# Substitutions in a minibinder against a TetR-family regulator

The target was a TetR-family transcriptional regulator from Oceanospirillales.

Target sequence: MNIKPRQKILEAADQLFNQQGIQTTSLADISKAAEVSKGTLFYHFKSKDDLILEIAIQYIKTVEAEMLALIESKTEDQTLSSLALQLINRVIEAKQRNRLHLYLIEESINRSPAIRTVLNGLYSQWLTMITTAIEPWVGERAAASAQVLLAMTDGLIIQKTLEINIDDVEALLEVVFREQDQT

Starting binder: MTRRERRLERVVRRFEAVADIKFDVIREIYDLEKNGDDDDAKALLEIMIALFQELIDMLNELFKEIVKIKFNN

Predicted complex (target, then binder):
Amino acid sequence: MNIKPRQKILEAADQLFNQQGIQTTSLADISKAAEVSKGTLFYHFKSKDDLILEIAIQYIKTVEAEMLALIESKTEDQTLSSLALQLINRVIEAKQRNRLHLYLIEESINRSPAIRTVLNGLYSQWLTMITTAIEPWVGERAAASAQVLLAMTDGLIIQKTLEINIDDVEALLEVVFREQDQT
Amino acid sequence: MTRRERRLERVVRRFEAVADIKFDVIREIYDLEKNGDDDDAKALLEIMIALFQELIDMLNELFKEIVKIKFNN
């Protein structure tokens, strides 16, 4: 039974992007690594950007599935801070995804309105989801707190990618959630 | 398994099912933008966001019940 050419192309591209970077990987490199003709590759993916989008979608699906699994396993003794910590750590430790994430942001700024529209939509959805999820704990500050959490996570992705040591994500979350303790 | 845990499991399964639809919509938004159909892409993005709002509301209701034990005494 043969692995489908589309899947072989996606796997080869993902591996090469990891090994040598997205910018420096050509469609020819990918077709060679996938052991398919350039014509076969073009049949499945009309451009490098189309291929990059599909890889990004698969990584986002994986992260979302992990988040849902964590929510489904939730116990009554978890706090908001504990859950947020687990989710943030899973996101920032996903090194392959983080390089692709930063690449897509750069592409949306410089070359691709289509990628920018997709990222805008995803960020809008994530902001709404975070706002709704934390509203019971932070009340009226939910939208602002969600913006801070998402911005902090992006900043931590940058720091992880730059190999900056991140000692204490929990302490960062305490800053975000502590603002209003009057008891 | 409690009634609340069963509701949460059902909501999570539904969220997973809608996730594939979301990514199909994302692919269509991408294609519309590539073809210069910016207004259609924006309209479809708003539809995608609306589709997820109902699932988010259901998950939030169940999450409130679980976390009330820890937060509201």

All structures and binding effects described here were inferred by computation, not observed in experiments.

## 1. K34L, F52Y, Q53N, I56V

Against the starting design, the first reference, this mutant was computed to be unfavorable. Binder Lys34 had formed a salt bridge with target Asp50, which leucine cannot do, while Phe52 and Ile56 had rested on target Gln125, Thr128 and Thr132. The mutant could not be placed reliably, leaving the cause unclear.

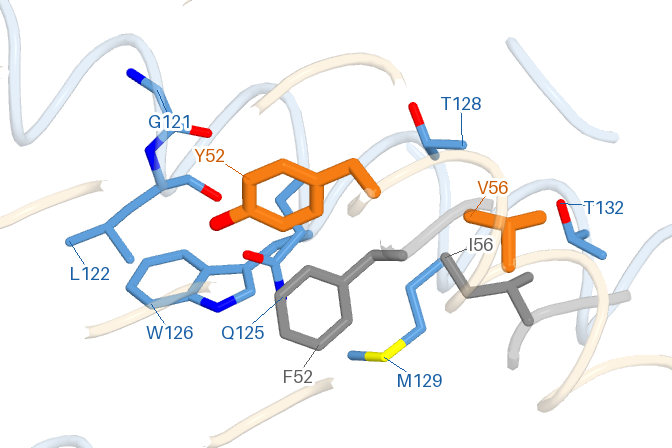
F52Y and I56V on the earlier pose near target Gln125, Thr128 and Thr132, with old side chains gray, new ones orange and target residues blue. Throughout, dashed lines are the polar contacts of just the one model drawn; the discussion ignores those that don't recur across predictions.

## 2. I26V

Removing one carbon in the first helix was computed to be strongly unfavorable. Binder Ile26 had packed against target Val118 and Leu122. No dependable pose emerged, but valine was probably too short to fill this hydrophobic patch.

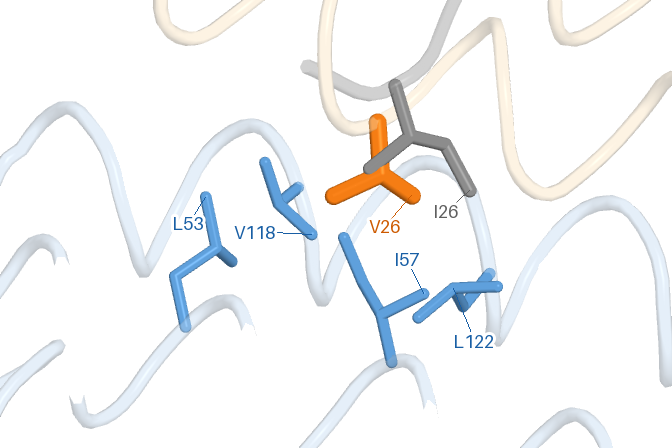
I26V on the earlier pose, with target Val118 and Leu122.

## 3. D20G, F63Y, I69T, K70S

Together these were computed to be very unfavorable, again without a trustworthy pose. Glycine removed binder Asp20's salt bridge to target Lys61 and may have loosened the first helix. The other three positions had met the target around Glu76 and Ala133, mostly lightly.

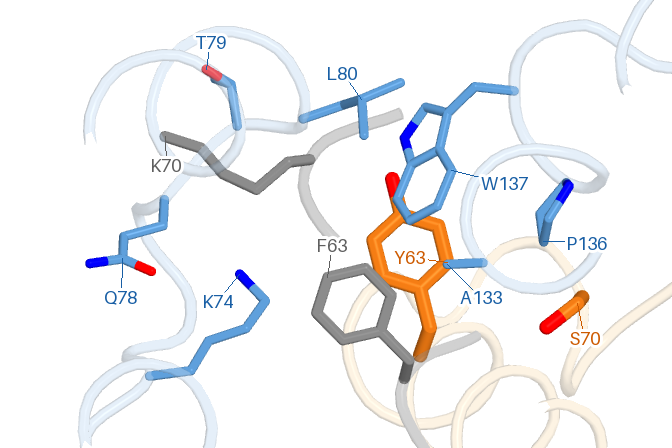
F63Y and K70S on the earlier pose, near target Lys74, Ala133 and Trp137.

## 4. I49F, F52M, L59F, I66V

These second-helix substitutions were computed to be strongly favorable and became the reference. The pose shifted. Binder Phe49 reached target Thr117, and Met52 extended its position's contact from target Gln125 to Gly121 and Leu122. Binder Phe59 covered target Met67, Ile71, Met129 and Ala133, where leucine had only grazed Ile71, and position 66 moved from target Lys74 to Ile71. Broader hydrophobic packing plausibly helped, though no substitution was isolated.

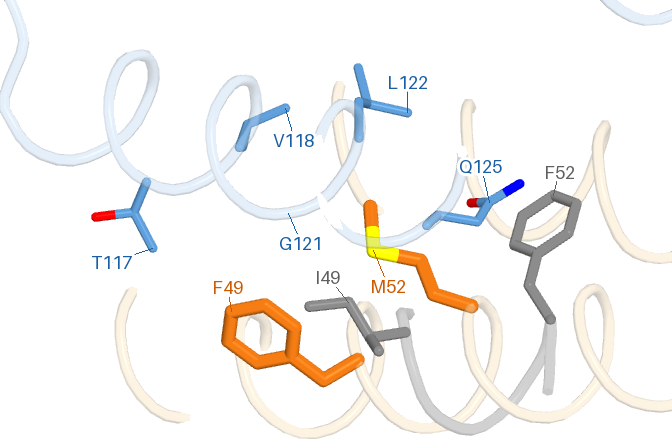
F52M and I49F near target Thr117, Gly121, Leu122 and Gln125, with the old binder on the new pose.

## 5. E9K, D37E, L45M

This trio was computed to be favorable and was carried forward. Binder Met45 added target Ala114 to leucine's contact with Thr117. Binder Lys9 only brushed target Glu72, as glutamate had, but may have relieved charge repulsion. Loop position 37 made no lasting contact with either residue.

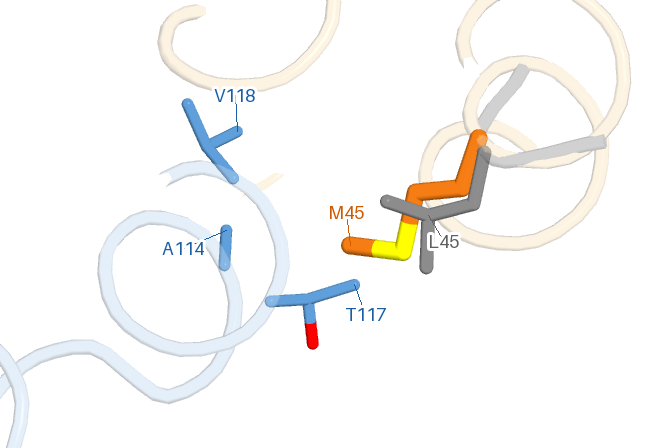
L45M beside target Ala114, Thr117 and Val118.

## 6. K34A, F49L

The pair was computed to be markedly unfavorable. Binder Ala34 lost lysine's salt bridge to target Asp50 and hydrogen bond to Ser47, while Leu49 gave up phenylalanine's light touch on target Thr117 and Gly121. Both mutants lacking Lys34 had fared poorly, suggesting that its charge mattered, though each carried other changes.

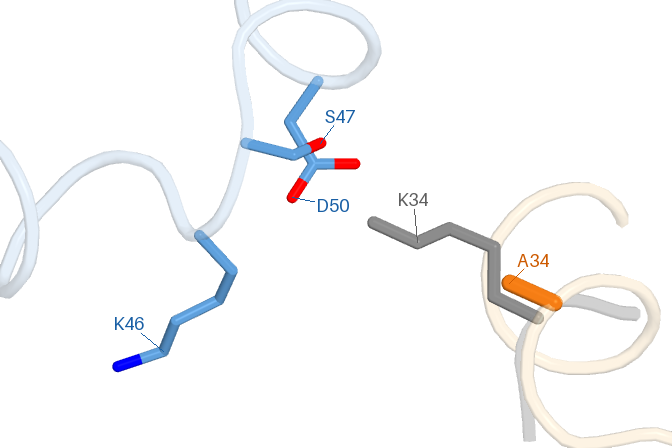
K34A with target Lys46, Ser47 and Asp50.

## 7. E33D, I56L, L62R, K70R

The computed effect of these four was unfavorable. Binder Asp33 lost glutamate's hydrogen bonds to target Ser112 and Ala114, and Arg70 lost lysine's bond to the target Lys74 backbone. Binder Arg62 traded packing on target Ile71 for a salt bridge with Glu72, while Leu56 kept isoleucine's partners. The new bridge apparently did not offset the losses.

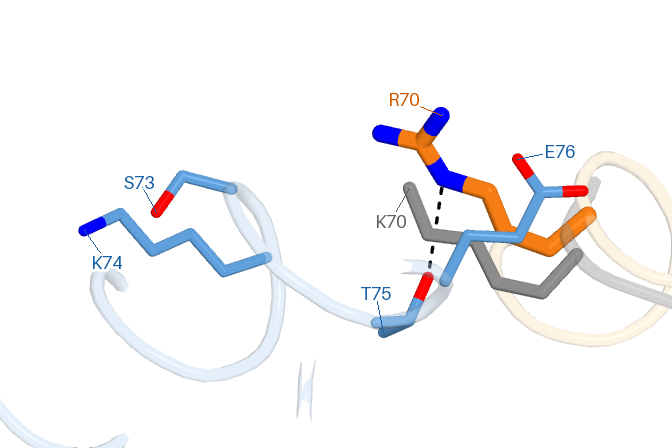
K70R near target Lys74, Thr75 and Glu76.

## 8. M58E

This substitution was computed to be favorable, giving a new reference. Neither side chain at this second-helix position steadily touched the target, so direct contacts did not explain the gain. The pose shifted, bringing binder Ile26 onto target Leu122 and Ile29 onto Val118, while some second-helix packing was lost.

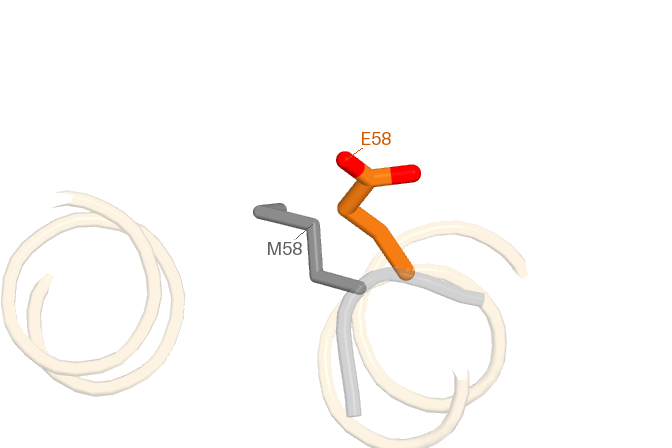
M58E, with the old binder on the new pose and no target residue near enough to draw.

## 9. K22T, Y30H, I56L, F63M

A strongly unfavorable effect was computed for this mutant. Binder Thr22 lost lysine's salt bridge to target Glu64 and hydrogen bond to Gln125. Binder Met63 covered less hydrophobic surface than phenylalanine, dropping target Met67, Leu68 and Ala133. In the shifted pose, binder His30 still packed on target Asp49 and Leu53, and Leu56 moved to target Ser124. Any of these changes could have contributed.

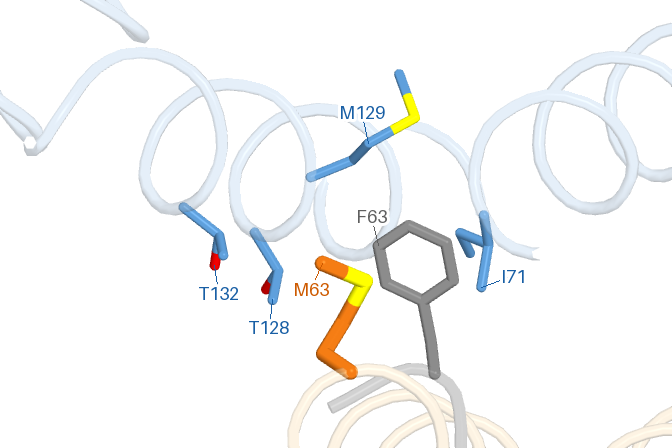
F63M near target Ile71, Met129 and Thr132, with the old binder on the new pose.

## 10. F23Y

One added hydroxyl was computed to be highly unfavorable. Binder Tyr23 kept phenylalanine's packing on target Ile57, Ile60 and Lys61 and even gained a hydrogen bond to Glu64, so the contacts did not account for the result. Burying a polar group beside two isoleucines may have cost more than the bond returned.

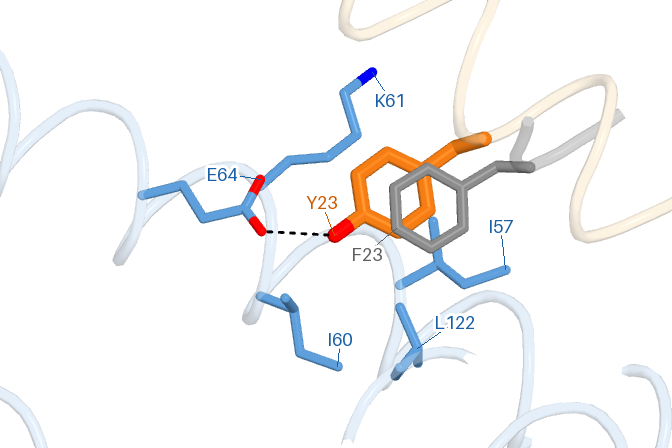
F23Y among target Ile57, Ile60, Lys61 and Glu64.

## 11. F59L, K64A

These two were computed to be favorable and joined the reference. Binder Phe59, by then lying on target Glu64, Gln125 and Met129, reverted to a leucine that only grazed Gln125. Binder Ala64 gave up most of lysine's contact with target Thr132. Meanwhile binder Phe15 gained target Met129 and Lys22 gained target Leu122, so smaller side chains perhaps let the first helix settle closer.

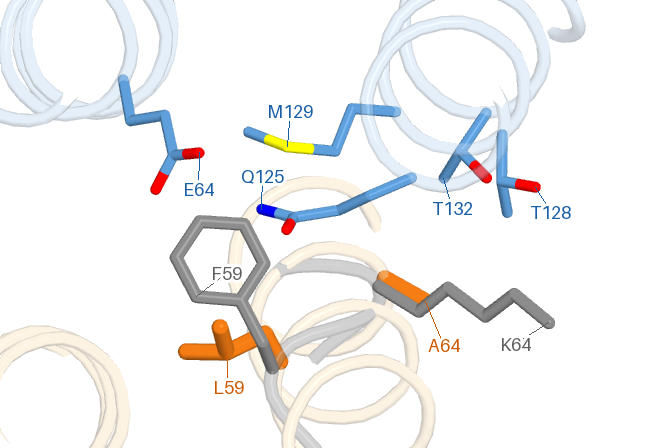
F59L and K64A near target Glu64, Gln125, Met129 and Thr132.

## 12. F63Y

This change was computed to be severely unfavorable. Binder Phe63 had nestled among target Leu68, Ile71, Met129, Thr132 and Ala133, whereas tyrosine packed only on Trp137 in a shifted pose. The largely nonpolar site probably could not accommodate a hydroxyl, consistent with mutant 3.

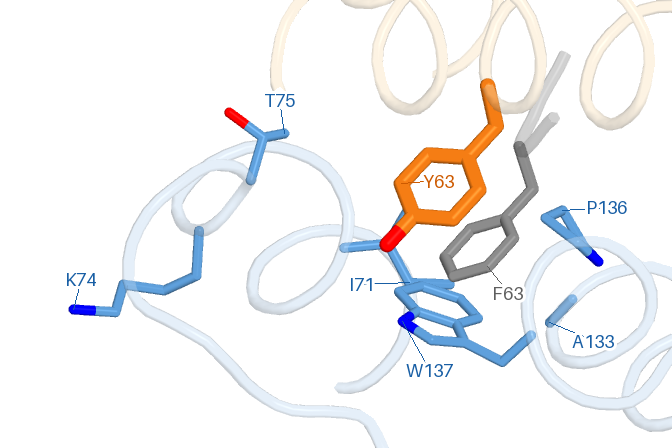
F63Y near target Ile71, Ala133 and Trp137, with the old binder on the new pose.

## 13. L8M

The swap was computed to be roughly neutral, and the reference stood. Binder Met8 leaned on target Glu72 as leucine had, although binder Val12 lost that contact. This edge position seemed to accept either side chain.

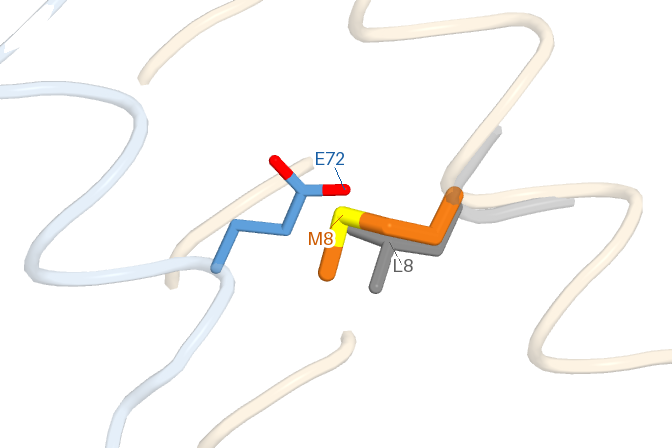
L8M beside target Glu72.

## 14. E33D

Shortening this acid made little computed difference, and it was not kept. Binder Asp33 retained the hydrogen bond to target Ser112 and packing on Ala114, but lost the bond to Ala114's backbone. Binder Tyr30 also lost its bonds to target Asp50. This tolerance suggested that mutant 7 had suffered mainly from its other substitutions.

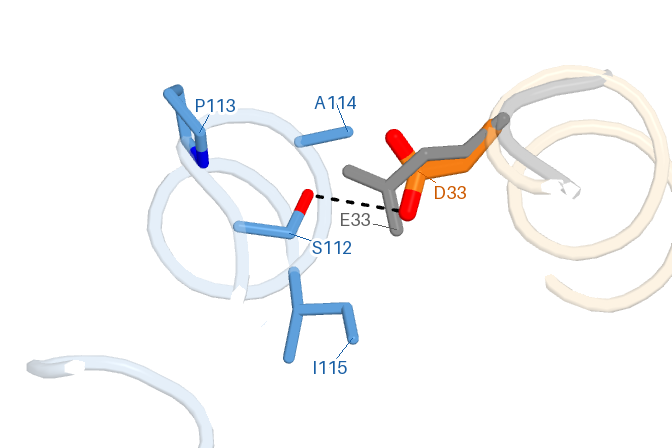
E33D with target Ser112, Pro113 and Ala114.

## 15. E33D, I47E

This pair was computed to be about neutral, leaving the reference unchanged. Binder Asp33 made the same contacts as in mutant 14. Position 47, in the second helix, had no steady target partner as isoleucine or glutamate, which probably explained its indifference.

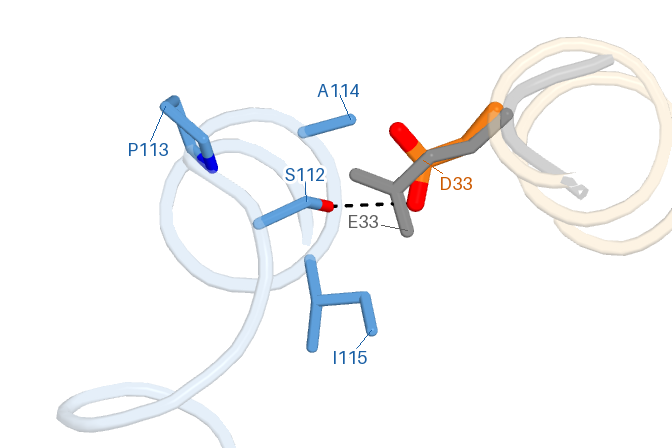
E33D next to target Ser112, Ala114 and Ile115.

## What the predictions favored

The best design was mutant 11, predicted to be far more favorable than the start, with a confidently modelled interface. It carried E9K, D37E, L45M, I49F, F52M, M58E, K64A and I66V.

Final binder: MTRRERRLKRVVRRFEAVADIKFDVIREIYDLEKNGEDDDAKALMEIMFALMQELIDELNELFAEVVKIKFNN

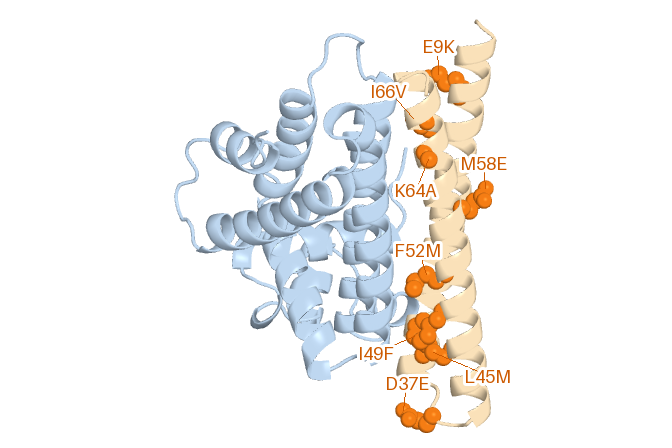
The final complex, with the target pale blue, the binder pale orange and side chains changed from the start as orange spheres.

The predictions favored three hydrophobic anchors on the binder: Phe23 against target Ile57 and Ile60, Ile26 against Val118 and Leu122, and Phe63 among Leu68, Ile71 and Met129. Methionines at binder positions 45 and 52 and phenylalanine at 49 added packing around target Ala114 to Val118, though they were only tested in groups.

Around these anchors, the preferred design matched the target's charges, pairing binder Asp20 with target Lys61, Lys22 with Glu64, Arg27 with Glu54 and Lys34 with Asp50. Binder Tyr30 and Lys70 added hydrogen bonds, and either acid served at position 33. The changes to avoid, by prediction, were a hydroxyl on ring 23 or 63, valine at position 26 and, less certainly, the loss of those salt bridges.